Biochemist: The target is a PIN domain nuclease from Bacteroidota, and the binder is a nanobody. Residues are numbered sequentially along each chain, not by an antibody scheme.
Target sequence: MEIICLDTSVLVEYYRSKDKSKSFWFALSMKYQFNIPAVVKYEILRGDKKKDKFWINIFEYISILPFDTECAEIASEIYQLLKGKNQLVGSDDIMIAATAKKNKLKIATVNSEHFYRIEGIKIISPKDLNL
Starting nanobody: QVQLQESGGGLVQAGGSLRLSCAASGHTISYFGMGWFRQAPGKEREFVGAISRRGDSTSYADSVKDRFTISRDNAKNTVYLEMNNLKPEDTAVYYCAATFILPRPPKAEELYDYWGQGTQVTVSS

Here is the predicted structure of the unmutated complex.
Amino acid sequence: MEIICLDTSVLVEYYRSKDKSKSFWFALSMKYQFNIPAVVKYEILRGDKKKDKFWINIFEYISILPFDTECAEIASEIYQLLKGKNQLVGSDDIMIAATAKKNKLKIATVNSEHFYRIEGIKIISPKDLNL
Amino acid sequence: QVQLQESGGGLVQAGGSLRLSCAASGHTISYFGMGWFRQAPGKEREFVGAISRRGDSTSYADSVKDRFTISRDNAKNTVYLEMNNLKPEDTAVYYCAATFILPRPPKAEELYDYWGQGTQVTVSS
């Protein structure tokens, strides 16, 4: 099965879903395997004040993609291109995109507007799965 | 919603055998990794064993290895726990649980999304 990157929005949508079988992450799991950018883990954990055991355990079972020096170079290129077009997005989104781009992986997100302006990455959204 | 219903619990003598069933409704079990957990009085719920979504991989707690077997029957939308050579320390409420997103079901109960109500197993000496 193809490996893809998960954006924070996918994990959060799953966590908050009352019916997990209707979540975007569940639908993705029928077709894909997953990696999680380290920046996504950071975003989840900084907001997890109660230290929910779900988050502690899930990061042991899904591969985490590091944000290394090559990711930093790619993120800087993305930043410069977006700034030049007056289309900057959040710093975390740029770093997530750089991680996916370095690893040649698609990004799954419920917030496709955060990523669609970034050249050289492919997006999977709920619409792409008819959700 | 996925709904899980355990059955087959009861009283059994030490050394005996028992088979638990976990019937699923709301979805086919082919979408889920399935796990069995148990909770003895006054103790934390513990992992017993799990079977992958495709049934190609199983795992067991050390305490039940070689005595317990998990299987699945997709035609009946049911998962089984066959328990052999039962011991008094196997006395517990047994829970069936389902997980969606991991191809290999984990030992951590927090990663299971749906749970049955449990069935009592009592092993007398």
């Amino acid at each position: 099965m193809e490996i893809i990157c998960l954006d924070t929005s996918v994990l959060v949508e799953y966590y908050r879903s009352k019916d997990k079988s209707k979540s975007f992450w569940f639908a993705l799991s029928m077709k894909y395997q997953f990696n999680i950018p380290a920046v996504v883990k950071y975003e989840i954990l900084r907001g997890d004040k109660k230290k929910d055991k779900f988050w502690i355990n899930i990061f042991e079972y899904i591969s985490i993609l590091p944000f290394d020096t090559e990711c930093a170079e790619i993120a800087s290129e993305i930043y410069q291109l977006l700034k030049g077009k007056n289309q900057l997005v959040g710093s975390d989104d740029i770093m997530i995109a750089a991680t996916a781009k370095k690893n040649k992986l698609k990004i799954a997100t419920v917030n496709s507007e955060h990523f669609y302006r970034i050249e050289g990455i492919k997006i999977i959204s709920p619409k792409d799965l008819n959700l | 919603q996925v709904q899980l219903q355990e059955s087959g619990g009861g009283l059994v003598q030490a050394g005996g055998s028992l088979r638990l069933s976990c019937a699923a409704s709301g979805h086919t079990i082919s979408y889920f990794g399935m796990g069995w957990f148990r909770q003895a009085p006054g103790k934390e719920r513990e992992f017993v064993g799990a079977i992958s979504r495709r049934g190609d991989s199983t795992s067991y707690a050390d305490s039940v290895k070689d005595r317990f077997t998990i299987s699945r029957d997709n035609a009946k939308n049911t998962v089984y726990l066959e328990m052999n050579n039962l011991k008094p320390e196997d006395t517990a409420v047994y829970y069936c649980a389902a997980t969606f997103i991991l191809p290999r079901p984990p030992k951590a109960e927090e990663l299971y999304d749906y749970w049955g109500q449990g069935t009592q197993v009592t092993v007398s000496s």
How does the starting design sit?

Structural biologist: Mostly through CDR3, its long third loop, which lies against target helices. Binder F100 and I101 meet a patch around Y14, K20, W25 and F26. Further along, L102, P106 and L111 reach I58 and Y61, and L111 also touches F54 and N57. E110 packs on K53 and hydrogen-bonds to N57. Outside CDR3, Y31 and F32 in CDR1 touch M30 and F26, while R53 in CDR2 hydrogen-bonds to the backbone of S29. Everything here, structures and binding effects alike, is computed, not measured.

Biochemist: Begin in CDR3 with L111Y. What does the larger, aromatic side chain do?

Structural biologist: The substitution is predicted to be damaging, so L111 stays. Leucine packs on the target's F54, N57, I58 and Y61, whereas the model finds no reliable placement for the tyrosine. Probably the bulkier ring, with its polar hydroxyl, suits this mostly greasy site less well.

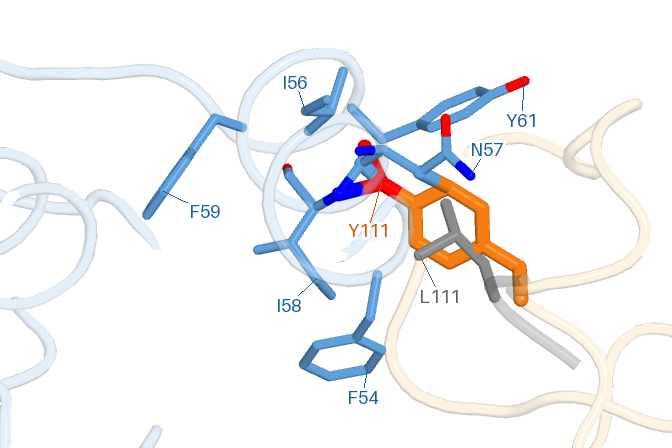
Close-up of L111Y, old side chain gray and new one orange, with target residues including F54, N57, I58 and Y61 in blue. Each close-up shows one of several predicted models, with close polar atoms joined by dashes; the text follows the consensus of the predictions, so the two can differ.

Biochemist: The next step changes three CDR3 residues together: I101L, L102G and P106R.

Structural biologist: Predicted affinity decreases, and the original three residues are kept. I101 packs on Y14 and W25, L102 on I58, Y61 and I62, and P106 on Y61. None of the replacements settles into a dependable position. Glycine has no side chain to replace leucine's contacts, which may contribute, but the three effects can't be separated.

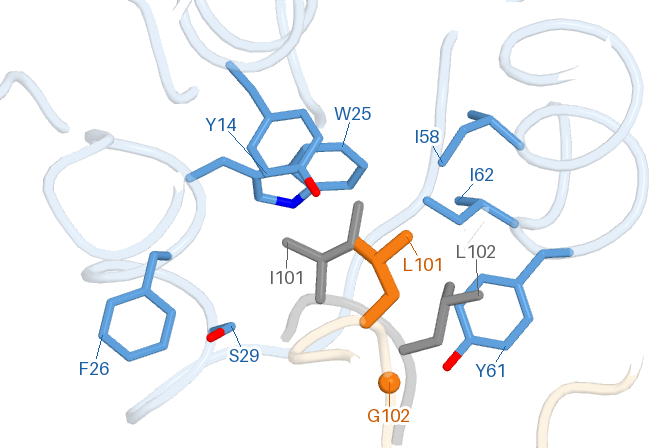
Close-up of I101L and L102G beside target residues including Y14, W25, I58 and Y61.

Biochemist: Back to position 111, now with a polar side chain: L111Q.

Structural biologist: This one is strongly disfavored by the calculation, and leucine remains. Again the contacts with F54, N57, I58 and Y61 have no dependable replacement. Glutamine is close to leucine in size but polar, so the likely problem is putting an amide where the target mainly offers hydrophobic surface.

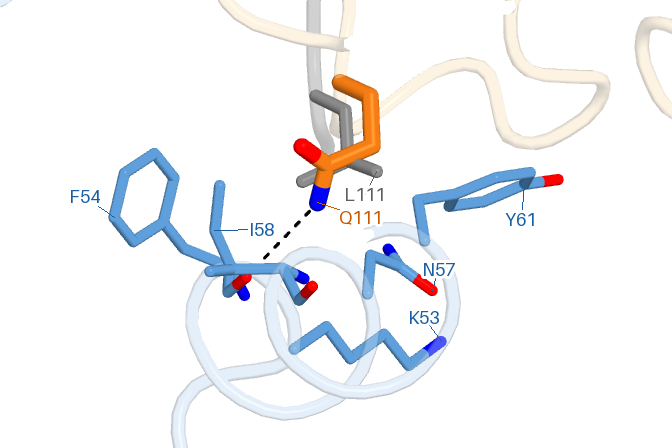
Close-up of L111Q beside target residues K53, F54, N57, I58 and Y61.

Biochemist: Another triple: Y31P in CDR1, with F100H and P106L in CDR3.

Structural biologist: The combination is predicted to bind more weakly and is dropped. Before it, Y31 packs on M30, F100 on K20 and F26, and P106 on Y61. Afterward, all three new side chains are poorly defined. Losing two aromatic contacts at once, on M30 and F26, may hurt, though no single change can be blamed.

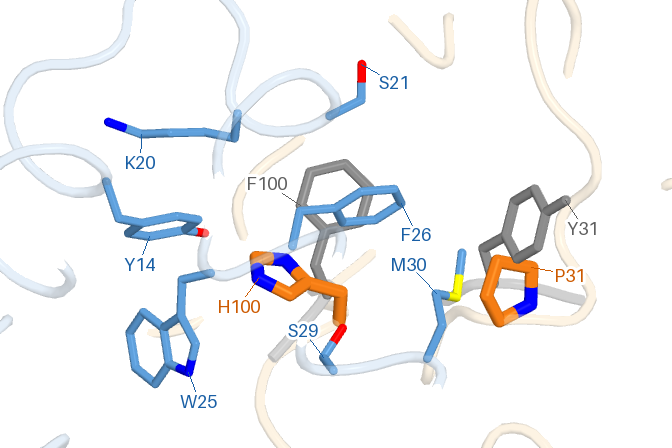
Close-up of F100H and Y31P beside target residues including K20, F26 and M30.

Biochemist: What about position 100 alone, with F100P?

Structural biologist: It is predicted to be tolerated, with no clear change, so F100 stays in the best design so far. Proline still packs on F26, trades K20 for Y14, and gains a hydrogen bond from its own backbone to S29. Nearby, R104 picks up contacts with Y61 while K107 loses its backbone hydrogen bond there. These gains and losses may roughly cancel.

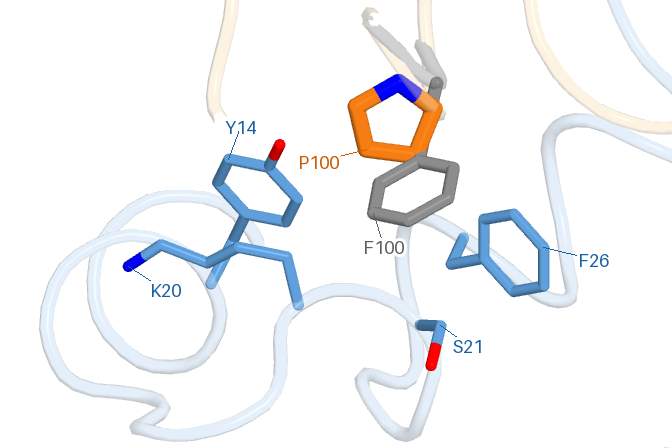
Close-up of F100P beside target residues Y14, K20, S21 and F26.

Biochemist: In CDR1, the next substitution is F32L.

Structural biologist: The calculation sees essentially no difference, and F32 is retained. Phenylalanine and leucine both pack on F26, so a hydrophobic side chain of either kind seems to serve here. Elsewhere, the R104 side chain gains a hydrogen bond to the backbone of Y61, and L102 loses its contact with I62.

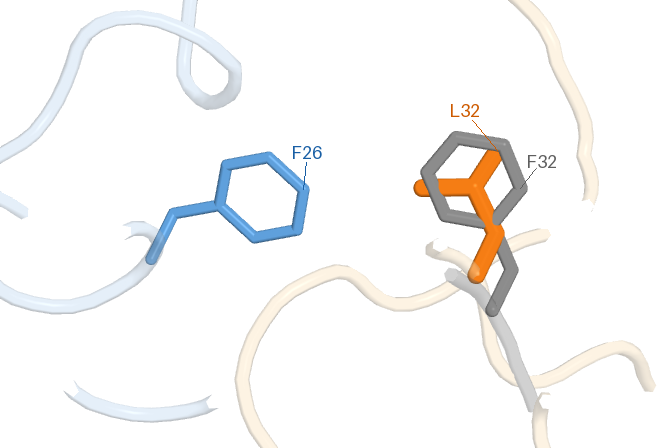
Close-up of F32L beside target residue F26.

Biochemist: E110 is an acidic residue near the end of CDR3. How does E110W fare?

Structural biologist: Predicted affinity barely moves, and E110 stays. Glutamate packs on K53, an oppositely charged neighbor, and hydrogen-bonds to N57. Tryptophan keeps the K53 contact but loses the hydrogen bond. Its large surface may compensate, and binder H27 also gains a contact with F26.

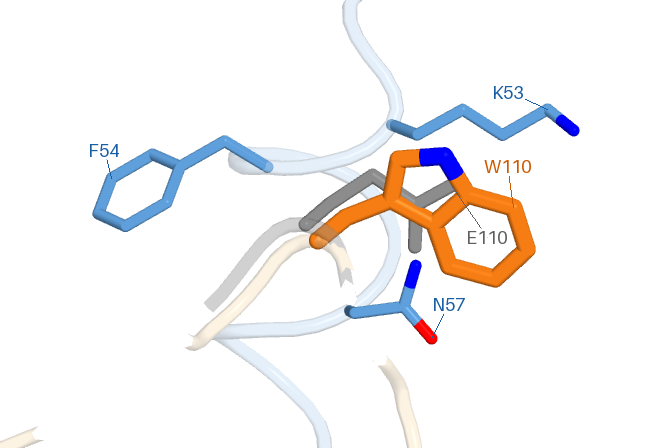
Close-up of E110W beside target residues K53, F54 and N57.

Biochemist: Then Y114I, also in CDR3, which removes a hydroxyl and a ring.

Structural biologist: That is predicted to be neutral, and Y114 is kept. The tyrosine hydrogen-bonds to the target's D19; isoleucine can't, and it makes no lasting contact of its own. The implication is that this hydrogen bond contributes little in the starting design.

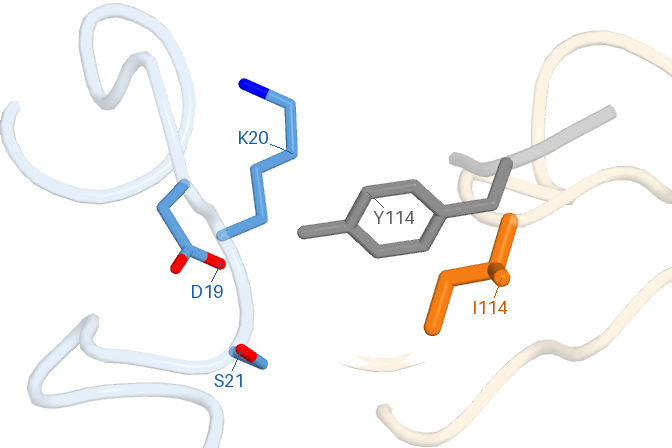
Close-up of Y114I beside target residues D19, K20 and S21.

Biochemist: Position 106 has so far changed only in company. What does P106I do by itself?

Structural biologist: It makes no appreciable difference by prediction, so P106 stays. Both side chains pack on Y61. R104 gains packing on Y61 and a hydrogen bond to its backbone, while contact with I58 passes from L102 to I101. Swapping one hydrophobic side chain for another against Y61 fits a neutral result.

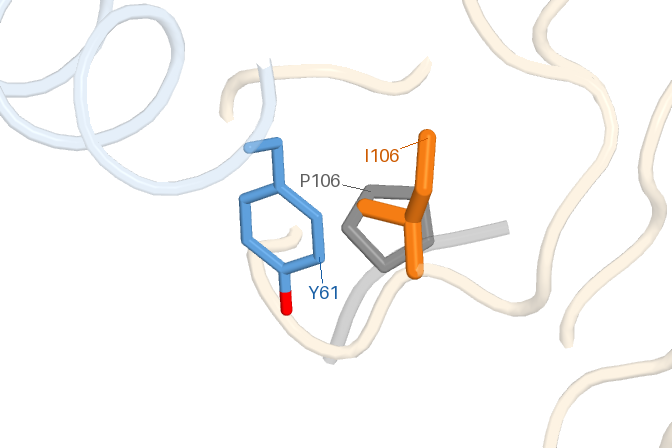
Close-up of P106I beside target residue Y61.

Biochemist: And P106V, one carbon smaller than isoleucine?

Structural biologist: P106V is favored by the calculation and joins the best design so far. Valine keeps the packing on Y61, and R104 again gains its packing and hydrogen bond there. But isoleucine brings those same R104 contacts without a benefit, so they can't be the whole explanation. The contacts don't show why valine does better.

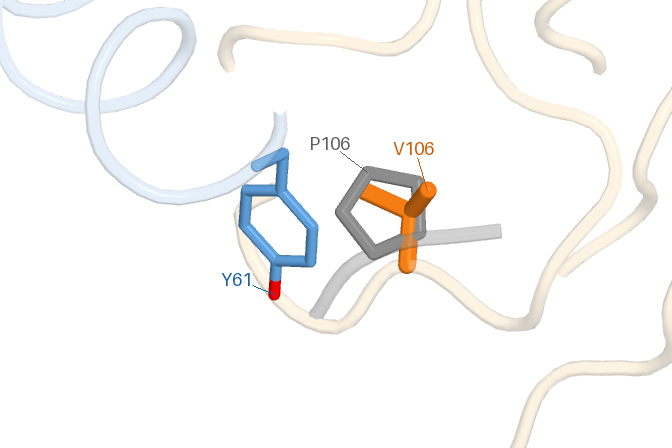
Close-up of P106V beside target residue Y61.

Biochemist: With V106 in place, R104 now touches Y61. The next step is R104Y.

Structural biologist: Replacing it is predicted to be damaging, so the arginine stays. Oddly, the listed contacts don't change: either side chain packs on Y61 and hydrogen-bonds to its backbone. Tyrosine lacks arginine's positive charge, but nothing in the contacts shows that charge at work, so the loss remains unexplained.

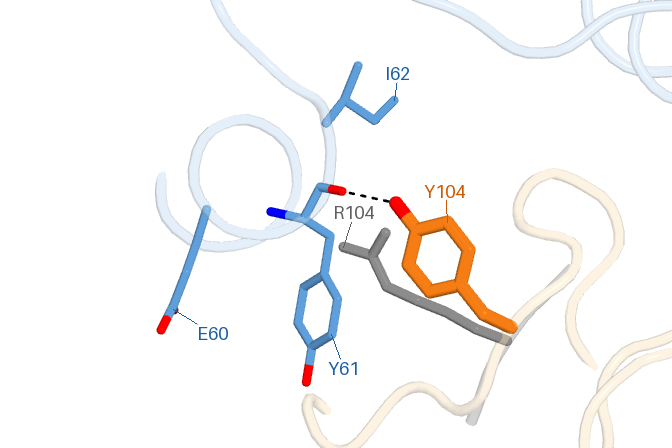
Close-up of R104Y beside target residues E60, Y61 and I62.

Biochemist: Position 100 returns with F100T, a small polar side chain in place of a ring.

Structural biologist: It is predicted to bind more tightly, and T100 is carried forward with V106. In this background, phenylalanine packs on Y14, K20 and F26. Threonine keeps F26, gives up K20, and turns the Y14 contact into a hydrogen bond. That polar contact may repay the lost packing, and also the loss of Q1's contact with D19.

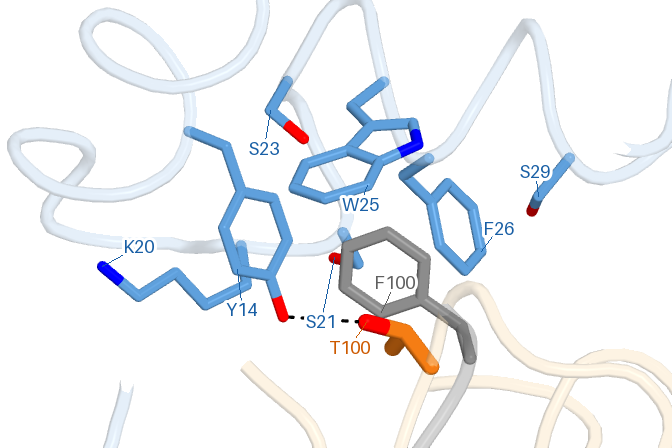
Close-up of F100T beside target residues including Y14, K20 and F26.

Biochemist: From there, a triple in CDR3: T100I, R104S and V106L.

Structural biologist: The set is predicted to be severely damaging, and T100, R104 and V106 all remain. I100 actually packs on more, namely Y14, K20 and F26, and adds a backbone hydrogen bond to S29. L106 still packs on Y61. S104, however, loses arginine's contacts with Y61, perhaps because serine is too short, and Y114 drops a hydrogen bond to the backbone of K20. The shares can't be divided.

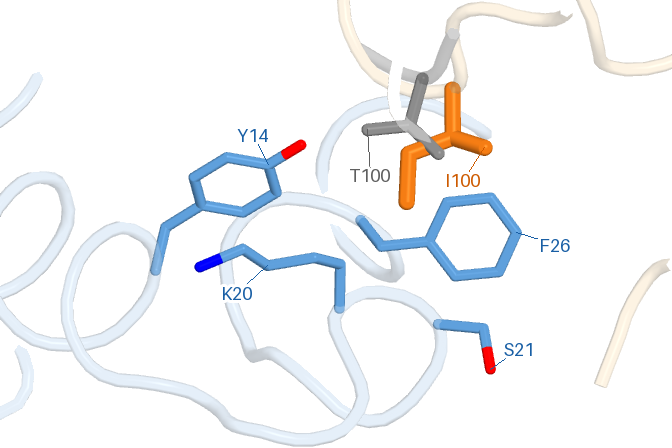
Close-up of T100I beside target residues Y14, K20, S21 and F26.

Biochemist: Now three neighbors together: T100F, which restores the original residue, plus I101P and L102F.

Structural biologist: Predicted affinity increases, and all three enter the best design so far. F100 now packs on Y14, W25, F26, S29 and F34. P101 shifts from Y14 and W25 to F26 and S29, and F102 adds W25 and I58 to Y61 and I62. R104 loses its hydrogen bond to the backbone of Y61. Broader aromatic packing is a plausible reason, but the gain belongs to the group.

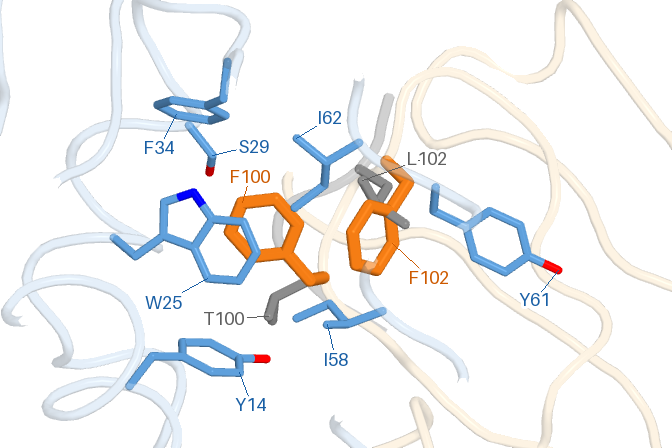
Close-up of T100F and L102F beside target residues including W25, F34, I58 and Y61.

Biochemist: The same stretch is altered again, with F100M, P101I and K107R.

Structural biologist: The trio is heavily disfavored by the calculation, so F100, P101 and K107 stay. M100 loses W25, S29 and F34, though it reaches K20 and S21. I101 returns to Y14 and W25, and F102 lets go of W25. R107 keeps the same backbone hydrogen bond to Y61 as K107. Less aromatic packing may be the cause, but the three changes arrive together.

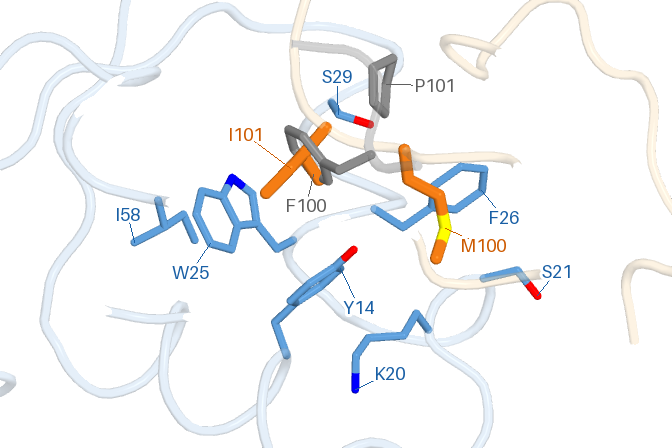
Close-up of F100M and P101I beside target residues including Y14, W25, F26 and S29.

Biochemist: So which design finishes as the best, and how does it differ from the start?

Structural biologist: It is the one carrying I101P, L102F and P106V, with phenylalanine back at 100. It is predicted to bind much more tightly than the starting design.
Final nanobody: QVQLQESGGGLVQAGGSLRLSCAASGHTISYFGMGWFRQAPGKEREFVGAISRRGDSTSYADSVKDRFTISRDNAKNTVYLEMNNLKPEDTAVYYCAATFPFPRPVKAEELYDYWGQGTQVTVSS

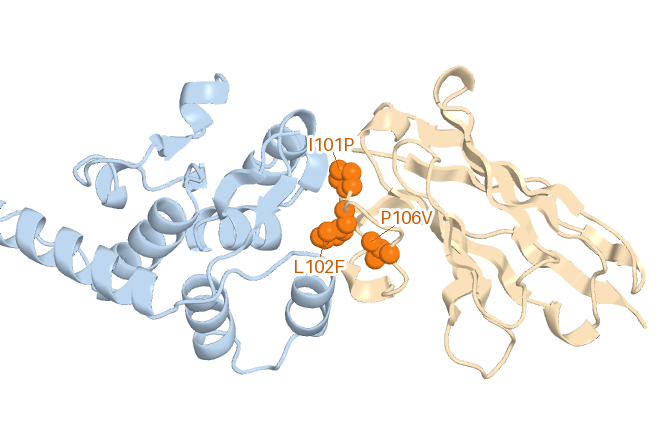
The whole final complex, target pale blue and binder pale orange, with the side chains that differ from the start as orange spheres.

Biochemist: What, then, does this target want from a binder?

Structural biologist: The predictions favor a hydrophobic CDR3 laid across its helices. Position 111 most clearly wants leucine, against F54, N57, I58 and Y61; tyrosine and glutamine both fail there in single substitutions. Position 106 favors valine on Y61, while proline and isoleucine are about equal to each other.

Positions 100 to 102 are best treated as a unit. Phenylalanine, proline and phenylalanine together cover the surface from Y14 and W25 to Y61 and I62. Yet threonine beats phenylalanine at 100 when I101 and L102 are its neighbors, so the best residue there depends on context.

Arginine is the safer choice at 104, although the contacts don't say why. Positions 32, 110 and 114 each tolerate the one substitution tried, at least in the starting design. What to avoid is a polar side chain at 111, and breaking up the 100 to 102 group without testing its members separately. The losses at 31 and 107 come only in combinations, so those positions remain open questions.